# Designing a minibinder against a bacterial class I SAM-dependent methyltransferase

Target sequence: MAHHYISDLFFGTKDYDGFIAGVSQAFRSLKGLEGTFSGDNLITIDKNLSFLTDKPFMKAFETHATTRIERGIIWRMMTVLWGARNGLRLDGDFLECACYKGITARIICDTIDFGSHPDRHYYLYDLFEHDESMPHHHMPEHSTTLYDEVKGRFAHLPNVTVTQGRVPDSFEQAVPEKIAFLHLDLNNAEAEIGALEILFDRMVPGAVMVLDDYGWLGYRKQKIAEDDWMAKRGYHILELPTGQGLLIK

Starting binder sequence: MVEYKLKVVPYDKKNINVIFIGILPAKGVIVDLVAQIEKKDYEKHRKKHVEKLKEMVDDLLDPFEKS

The predicted pose of the binder on its target:
């Protein structure tokens, strides 16, 4: 069975080709070891990489992850999926702030067959107002917005709602009373805290929250604010090797 | 024996994502590379682009082929 997963996604290298050559040289020194992961500024050895044998996940991932970044963050997606699967055992809905293209949520939905859980709802939020580099999709009328693209991605799932707007103001349009799974990927400390002030008390006991940028150095101000906010409430965030933060309510 | 898979996916009006995967089943290795390429340039120079991606995959597979 596959026990090595090698991607080329590394951020912040001054000499990318030299870095990759060095990684390859390190792998030559491992002779006979299995379980190598390489990508997303993470290298591990001698680990199971059990997500590689998760057939529903791998099928959904291979179907929907189409960009270099989407392919490289496979382990981050598995962390989020773990939180969602935990949420299936709880009373409450699923929520993602700053869903961007909605690829992670779509992979989750396909993996767990979310449409077959009609008593649950998945709420996705984003501004959907991105920089000038955002692709324009061809339509007969010659324009498509990211919002329209993401709505289309979930159109076959009646229990998924895509809400355009600035978090937390957009919660006025739709927000669940009970949250069984929460995924925050806002890249701003003020926005993350604003979301927590409304959403955290809605999380049911045992619900998982994933903070996607928590452990990345570029988002240290966010980590500091979240640590302080949680400490006042008696919670600690677990920093993961993927750079994500994990909290259980 | 290495198995290669190539998938071309639209990205926007001018660009495609070329997903190139090398699999060494005997050793359980997956190498997963994605290059974003201008569609016009890929169509004009497809062989060169595919050869470059295969070379990169082979380089990353090489440490595992000999164990």
């Amino acid at each position: 069975m596959a026990h090595h997963y090698i991607s080329d996604l590394f951020f912040g290298t001054k000499d990318y080709d030299g870095f990759i050559a060095g990684v390859s040289q390190a792998f030559r020194s491992l002779k006979g070891l299995e379980g190598t992961f390489s990508g997303d500024n993470l290298i591990t050895i001698d680990k199971n990489l059990s997500f590689l044998t998760d057939k529903p996940f791998m099928k959904a991932f291979e179907t929907h992850a189409t960009t270099r970044i989407e392919r490289g963050i496979i382990w981050r997606m598995m962390t989020v999926l773990w939180g969602a699967r935990n949420g299936l055992r709880l009373d409450g809905d699923f929520l993602e702030c700053a869903c961007y293209k909605g690829i992670t949520a779509r992979i989750i939905c396909d993996t767990i067959d979310f449409g077959s859980h009609p008593d649950r709802h998945y709420y996705l939020y984003d501004l959907f107002e991105h920089d000038e580099s955002m692709p324009h999709h061809h339509m007969p009328e010659h324009s498509t917005t990211l919002y329209d693209e993401v709505k289309g991605r979930f159109a076959h799932l009646p229990n998924v709602t895509v809400t355009q707007g600035r978090v937390p103001d957009s919660f006025e349009q739709a927000v669940p009373e009970k949250i069984a799974f929460l995924h925050l990927d806002l890249n701003n400390a003020e926005a993350e805290i604003g979301a927590l002030e409304i959403l955290f008390d809605r999380m049911v006991p045992g619900a998982v929250m994933v903070l996607d940028d928590y452990g990345w150095l570029g988002y240290r101000k966010q980590k500091i604010a979240e640590d302080d906010w949680m400490a006042k409430r008696g919670y600690h965030i677990l920093e993961l090797p993927t750079g994500q933060g994990l909290l259980i309510k | 024996m290495v198995e290669y898979k190539l998938k071309v996916v639209p990205y926007d009006k001018k660009n495609i994502n070329v997903i190139f995967i090398g699999i060494l089943p005997a050793k359980g290795v997956i190498v997963d590379l994605v290059a974003q390429i201008e569609k016009k340039d890929y169509e004009k120079h497809r062989k060169k682009h595919v050869e470059k991606l295969k070379e990169m995959v082979d380089d990353l597979l090489d440490p595992f082929e000999k164990s």

The structures and effects described here are predictions from a structural model, plausible but untested by experiment.

## V34Y

The binder's V34, on its third strand, nestles against the target's T67, R68 and R71. The V34Y variant shows sharply reduced predicted binding compared with the starting design, our first baseline.

The model can no longer place the binder with confidence, so there are no new contacts to read. A tyrosine ring is probably too large for a spot that accommodates valine. V34 stays.

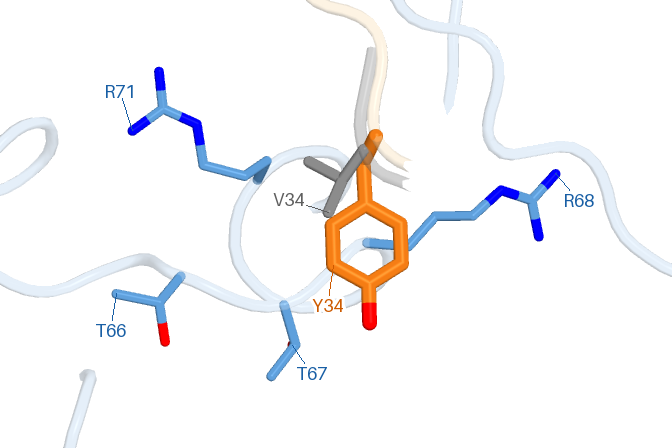
V34Y laid onto the baseline's pose near target T66, T67, R68 and R71, with the old side chain in gray, the new one in orange and target residues in blue. Here and below, any dashes link polar atoms that lie close in one sampled model; some don't hold up in repeat predictions, and the text doesn't count them.

## M56R

M56, on the binder's second helix, only grazes the target's D8. Carrying M56R, the binder is predicted to bind better than the baseline.

The arginine finds no consistent partner in this model, though the binder's F64 picks up a contact with target T36. A positive charge near the acidic D8 could be favorable, but the contacts do not establish that. M56R joins the baseline.

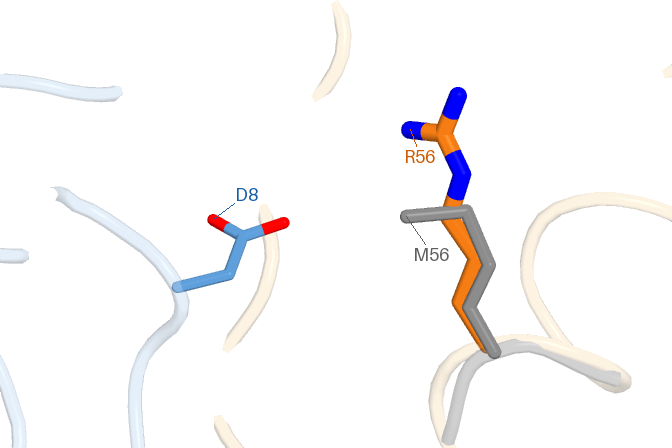
M56R beside the target's D8.

## L60Y

One turn along the same helix, the binder's L60 rests on the target's I6. With L60Y, the binder is expected to bind the target far less readily.

No reliable arrangement of the complex emerges. Leucine against isoleucine is a snug, greasy pairing, and tyrosine likely brings too much bulk, along with a hydroxyl that is costly to bury. The baseline keeps L60.

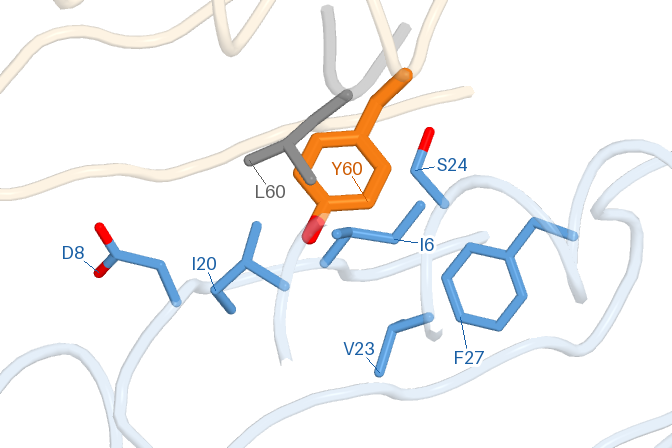
L60Y with the target's I6, D8, I20, V23, S24 and F27.

## Y11F

Y11, on the binder's first strand, lies against the target's T67 and P135. The Y11F variant shows essentially unchanged predicted binding.

Phenylalanine holds on to T67 but not P135, and elsewhere the binder's R56 forms a hydrogen bond with target Y16. Since the mutation removes only the hydroxyl, that group seems to add little here. With no clear gain, Y11 remains.

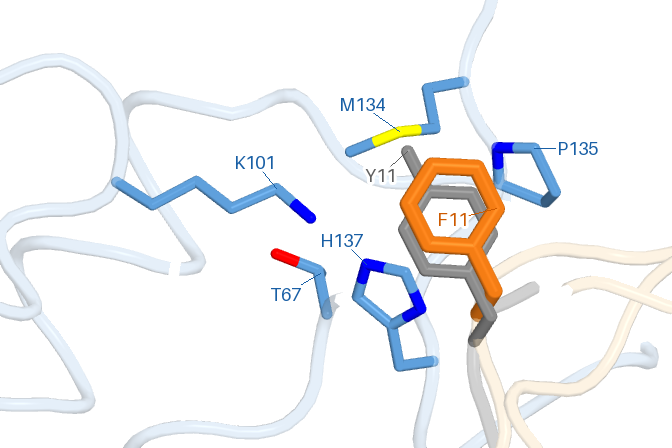
Y11F with the target's T67, K101, M134, P135 and H137.

## F64Q

Near the end of the second helix, the binder's F64 sits among the target's H4, I6, F27 and T36. Carrying F64Q, the binder is severely impaired in modelled binding.

Its position on the target becomes uncertain. The phenyl ring covers a largely hydrophobic patch, and a flexible, polar glutamine probably cannot replace that broad nonpolar face. F64 is retained.

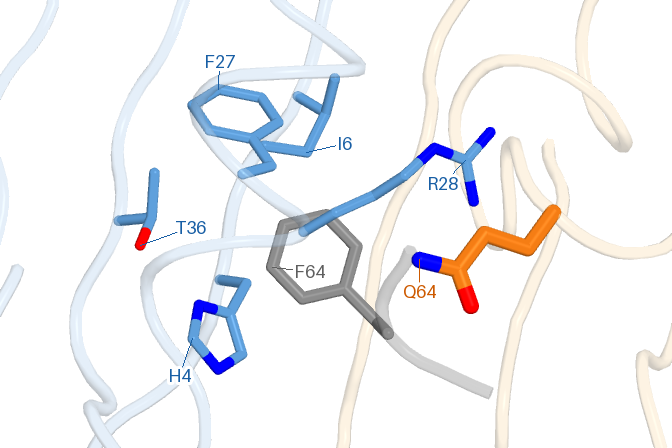
F64Q laid onto the baseline's pose, with the target's H4, I6, F27, R28 and T36.

## V9L

The binder's V9, on the first strand, touches T66 in a target loop. With V9L, the binder is predicted to bind less readily.

Leucine still meets T66, while the binder's D32 now lies close to the target's E62, an unfavorable pairing of negative charges. The longer side chain may shift the fit, and valine's branching near the backbone generally suits strands better. The mutation is dropped.

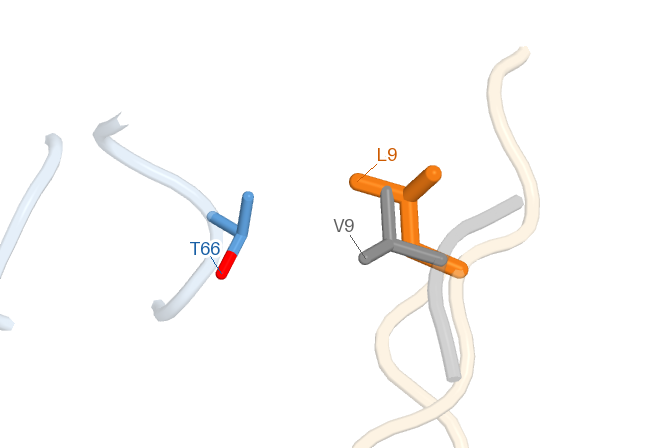
V9L next to the target's T66.

## K13A

K13 sits in a binder loop and just brushes the target's H142. The K13A variant shows about the same computed binding as the baseline.

Alanine has no lasting contact with the target. Removing most of the side chain at so little cost suggests that this lysine is peripheral. The baseline is left as it is.

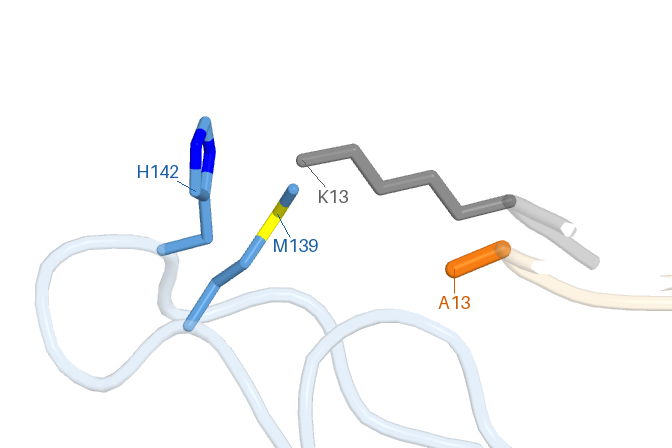
K13A with the target's M139 and H142.

## D62L

On the second helix, the binder's D62 forms a salt bridge with the target's R28. Carrying D62L, the binder is roughly unchanged in predicted binding.

The bridge disappears and leucine finds nothing to replace it. Salt bridges exposed to water are often worth little, which may apply here. The binder's D32 also approaches target E62 again, so that repulsion alone is unlikely to explain the V9L result. D62 stays.

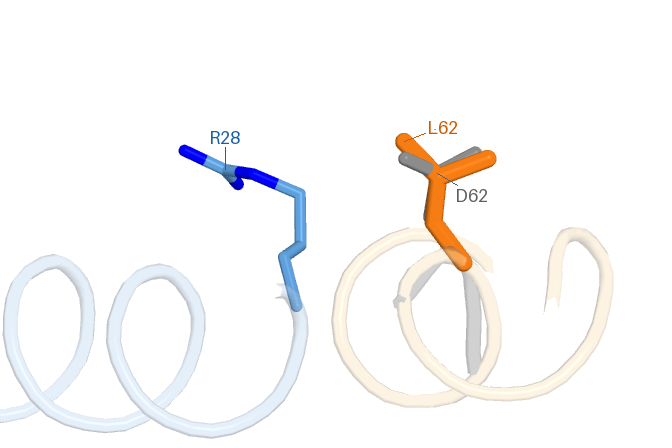
D62L beside the target's R28.

## D32L

The binder's D32, on the third strand, leans on the target's Y5 and R71, forming a hydrogen bond with the tyrosine and a salt bridge with the arginine. Its backbone pairs with that of target I6. With D32L, the binder is expected to bind much less readily.

The model fails to settle on a trustworthy complex. Leucine can supply neither the charge nor the side-chain hydrogen bond, and losing them probably unsettles the strand pairing. The same substitution was harmless to the prediction at position 62, a reminder that a salt bridge's value depends on its surroundings. D32 is kept.

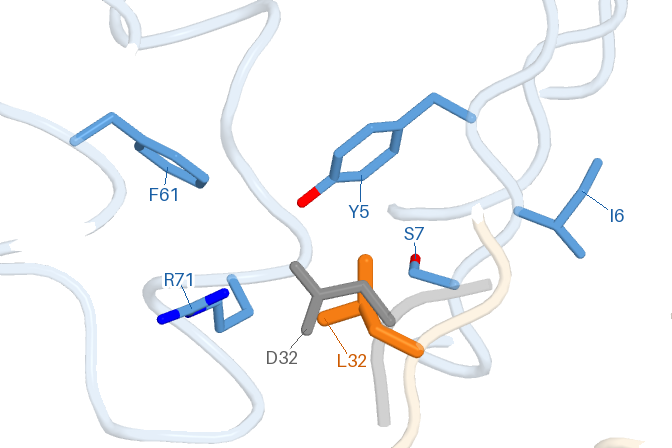
D32L with the target's Y5, I6, S7, F61 and R71.

## V57A

V57, on the binder's second helix, makes no regular contact with the target. The V57A variant shows improved predicted binding.

Alanine does not engage the target either, and the binder's F64 loses touch with target T36, so the contacts do not explain the gain. Alanine favors helices more than valine does, and it may steady the helix that presents the binder's L60 and F64. V57A is carried forward alongside M56R.

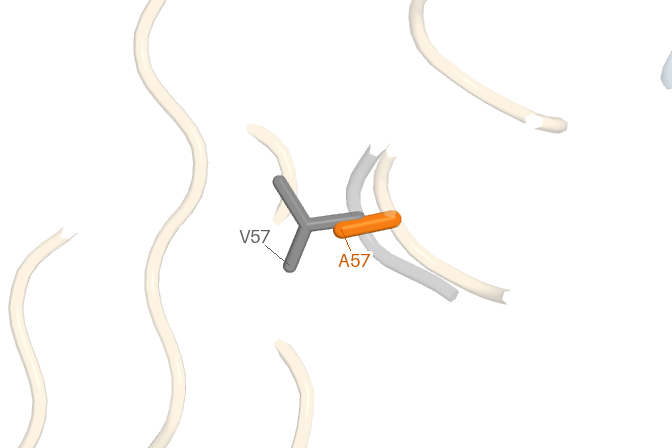
V57A, with no target residue near enough to be drawn.

## D59L

The binder's D59, also on the second helix, forms a hydrogen bond to the target's S24 through its backbone. Carrying D59L, the binder is improved in modelled binding.

Leucine preserves that bond and adds side-chain packing against the target's I20 and S24, while the binder's F64 returns to target T36. The likely benefit is that a nonpolar side chain now covers hydrophobic surface on the target's helix, which aspartate was poorly suited to do. The baseline becomes M56R+V57A+D59L.

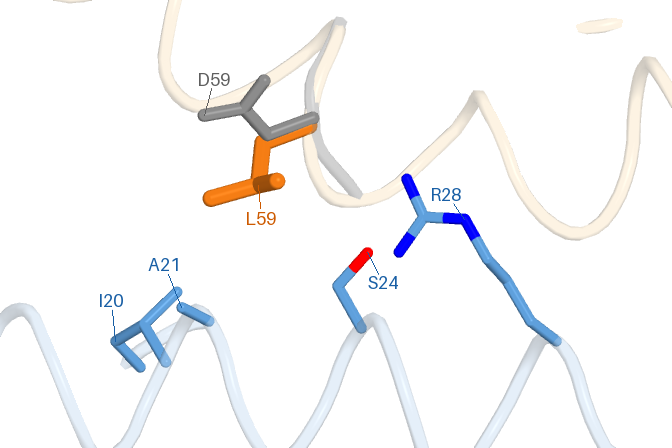
D59L with the target's I20, A21, S24 and R28.

## P63T

P63, in the binder's second helix, fits against the target's S24, F27 and R28. With P63T, the binder is predicted to bind less readily.

Threonine contacts F27 and R28 and forms a hydrogen bond to the F27 backbone, but loses S24. Farther away, the binder's N17 comes off target T66 and T67, and its F64 comes off target T36. The new bond apparently cannot make up for the shape and rigidity of the proline ring. P63 remains.

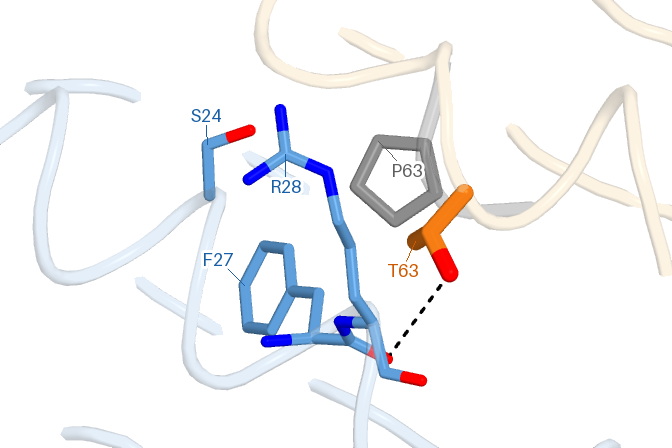
P63T with the target's S24, F27 and R28.

## K27Y

K27, in the binder loop leading into the third strand, lightly touches the target's H3 and H4. The K27Y variant shows reduced predicted binding.

Tyrosine only skims H4. The binder's I19 gains a contact with target R71, while its R56 loses the hydrogen bond to target Y16. The cause is unclear, though a large aromatic ring with little to rest on may suit this loop less well than lysine. The mutation is not kept.

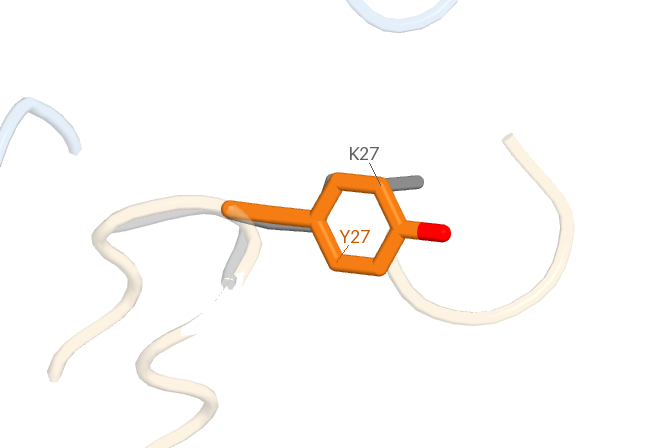
K27Y, shown without target residues because none is close enough to draw.

## P63V

This candidate puts valine in place of the binder's P63, which meets the target's S24, F27 and R28. Carrying P63V, the binder is strongly impaired in computed binding.

Valine touches the same target residues, yet the interface changes elsewhere. The binder's R56 gives up its salt bridge to target D8 and its hydrogen bond to target Y16, merely resting against that ring instead. Binder N17 also leaves target T67, while binder I19 reaches target R71.

Valine and threonine both branch close to the backbone and lack proline's ring, so both may disturb how this helix end is seated. The baseline keeps its proline.

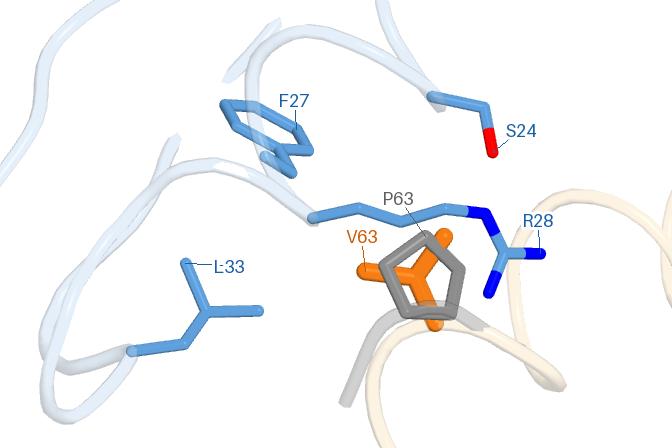
P63V with the target's S24, F27, R28 and L33.

## R56M

In the current baseline, the binder's R56 forms salt bridges with the target's D8 and D17 and a hydrogen bond with its Y16. With R56M, which restores the starting residue, the binder is expected to bind less readily.

Methionine lies against Y16 but makes none of those polar interactions. The binder's N17 loses target T66 and T67, and new contacts from binder I19 to target R71 and from the binder's V34 backbone to target D8 evidently do not compensate. Arginine has now been favored in both directions, supporting the idea that this acidic patch prefers a positive charge. R56 stays.

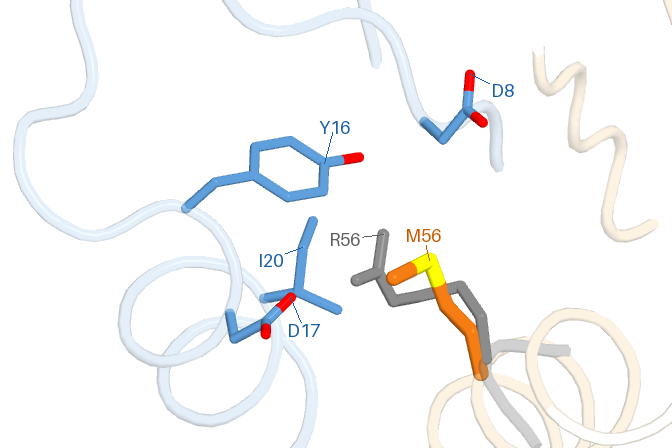
R56M with the target's D8, Y16, D17 and I20.

## I21Q

I21, on the binder's second strand, makes only glancing contact with the target's R71. The I21Q variant shows little change in predicted binding.

Glutamine sits at the fringe of the target's E62 and R71, and the binder's I19 comes to rest on R71. Neither side chain at position 21 engages the target much, which probably explains the tolerance. I21 is left in place.

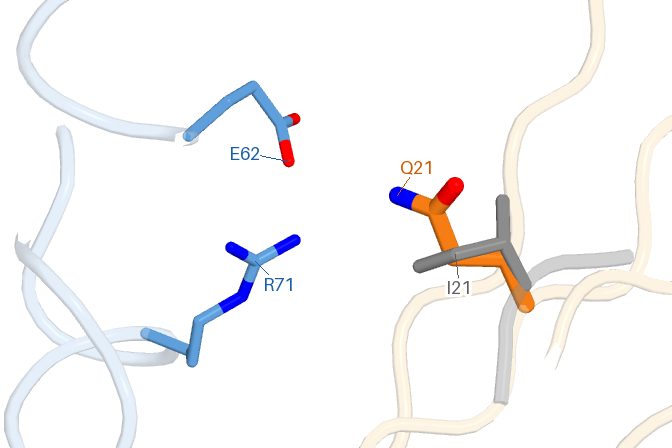
I21Q with the target's E62 and R71.

## The final design

The best design overall carries M56R+V57A+D59L, all on the second helix. It has a confidently modelled interface and is predicted to bind far better than the starting design.

Final binder sequence: MVEYKLKVVPYDKKNINVIFIGILPAKGVIVDLVAQIEKKDYEKHRKKHVEKLKERADLLLDPFEKS

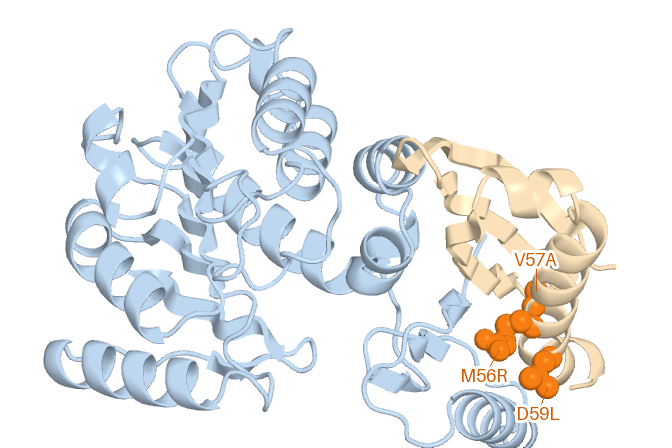
The whole final complex, with the target in pale blue, the binder in pale orange and the side chains that differ from the start as orange spheres.

## What this target wants from a binder

The predictions favor a binder that pairs a strand with the target's N-terminal segment and lays a helix beside it. The backbones of binder G28, I30 and D32 hydrogen-bond to target H3, H4 and I6. On that strand, the preferred residues are an aspartate at 32, serving target Y5 and R71, and a compact valine at 34, against target T67, R68 and R71. On the first strand, valine at 9 is preferred to leucine beside target T66.

On the helix, the predictions favor leucines at 59 and 60 and phenylalanine at 64, together covering the hydrophobic surface around target I6, I20 and F27. They also favor proline at 63, a positive arginine at 56 facing target D8 and D17, and alanine at 57, whose benefit is probably indirect.

Binder positions 11, 13, 21 and 62 tolerate the substitutions tried. The changes to avoid, by these predictions, are tyrosine at 27, 34 or 60, glutamine in place of the ring at 64, valine or threonine at 63, and uncharged, greasy replacements at 32 or 56.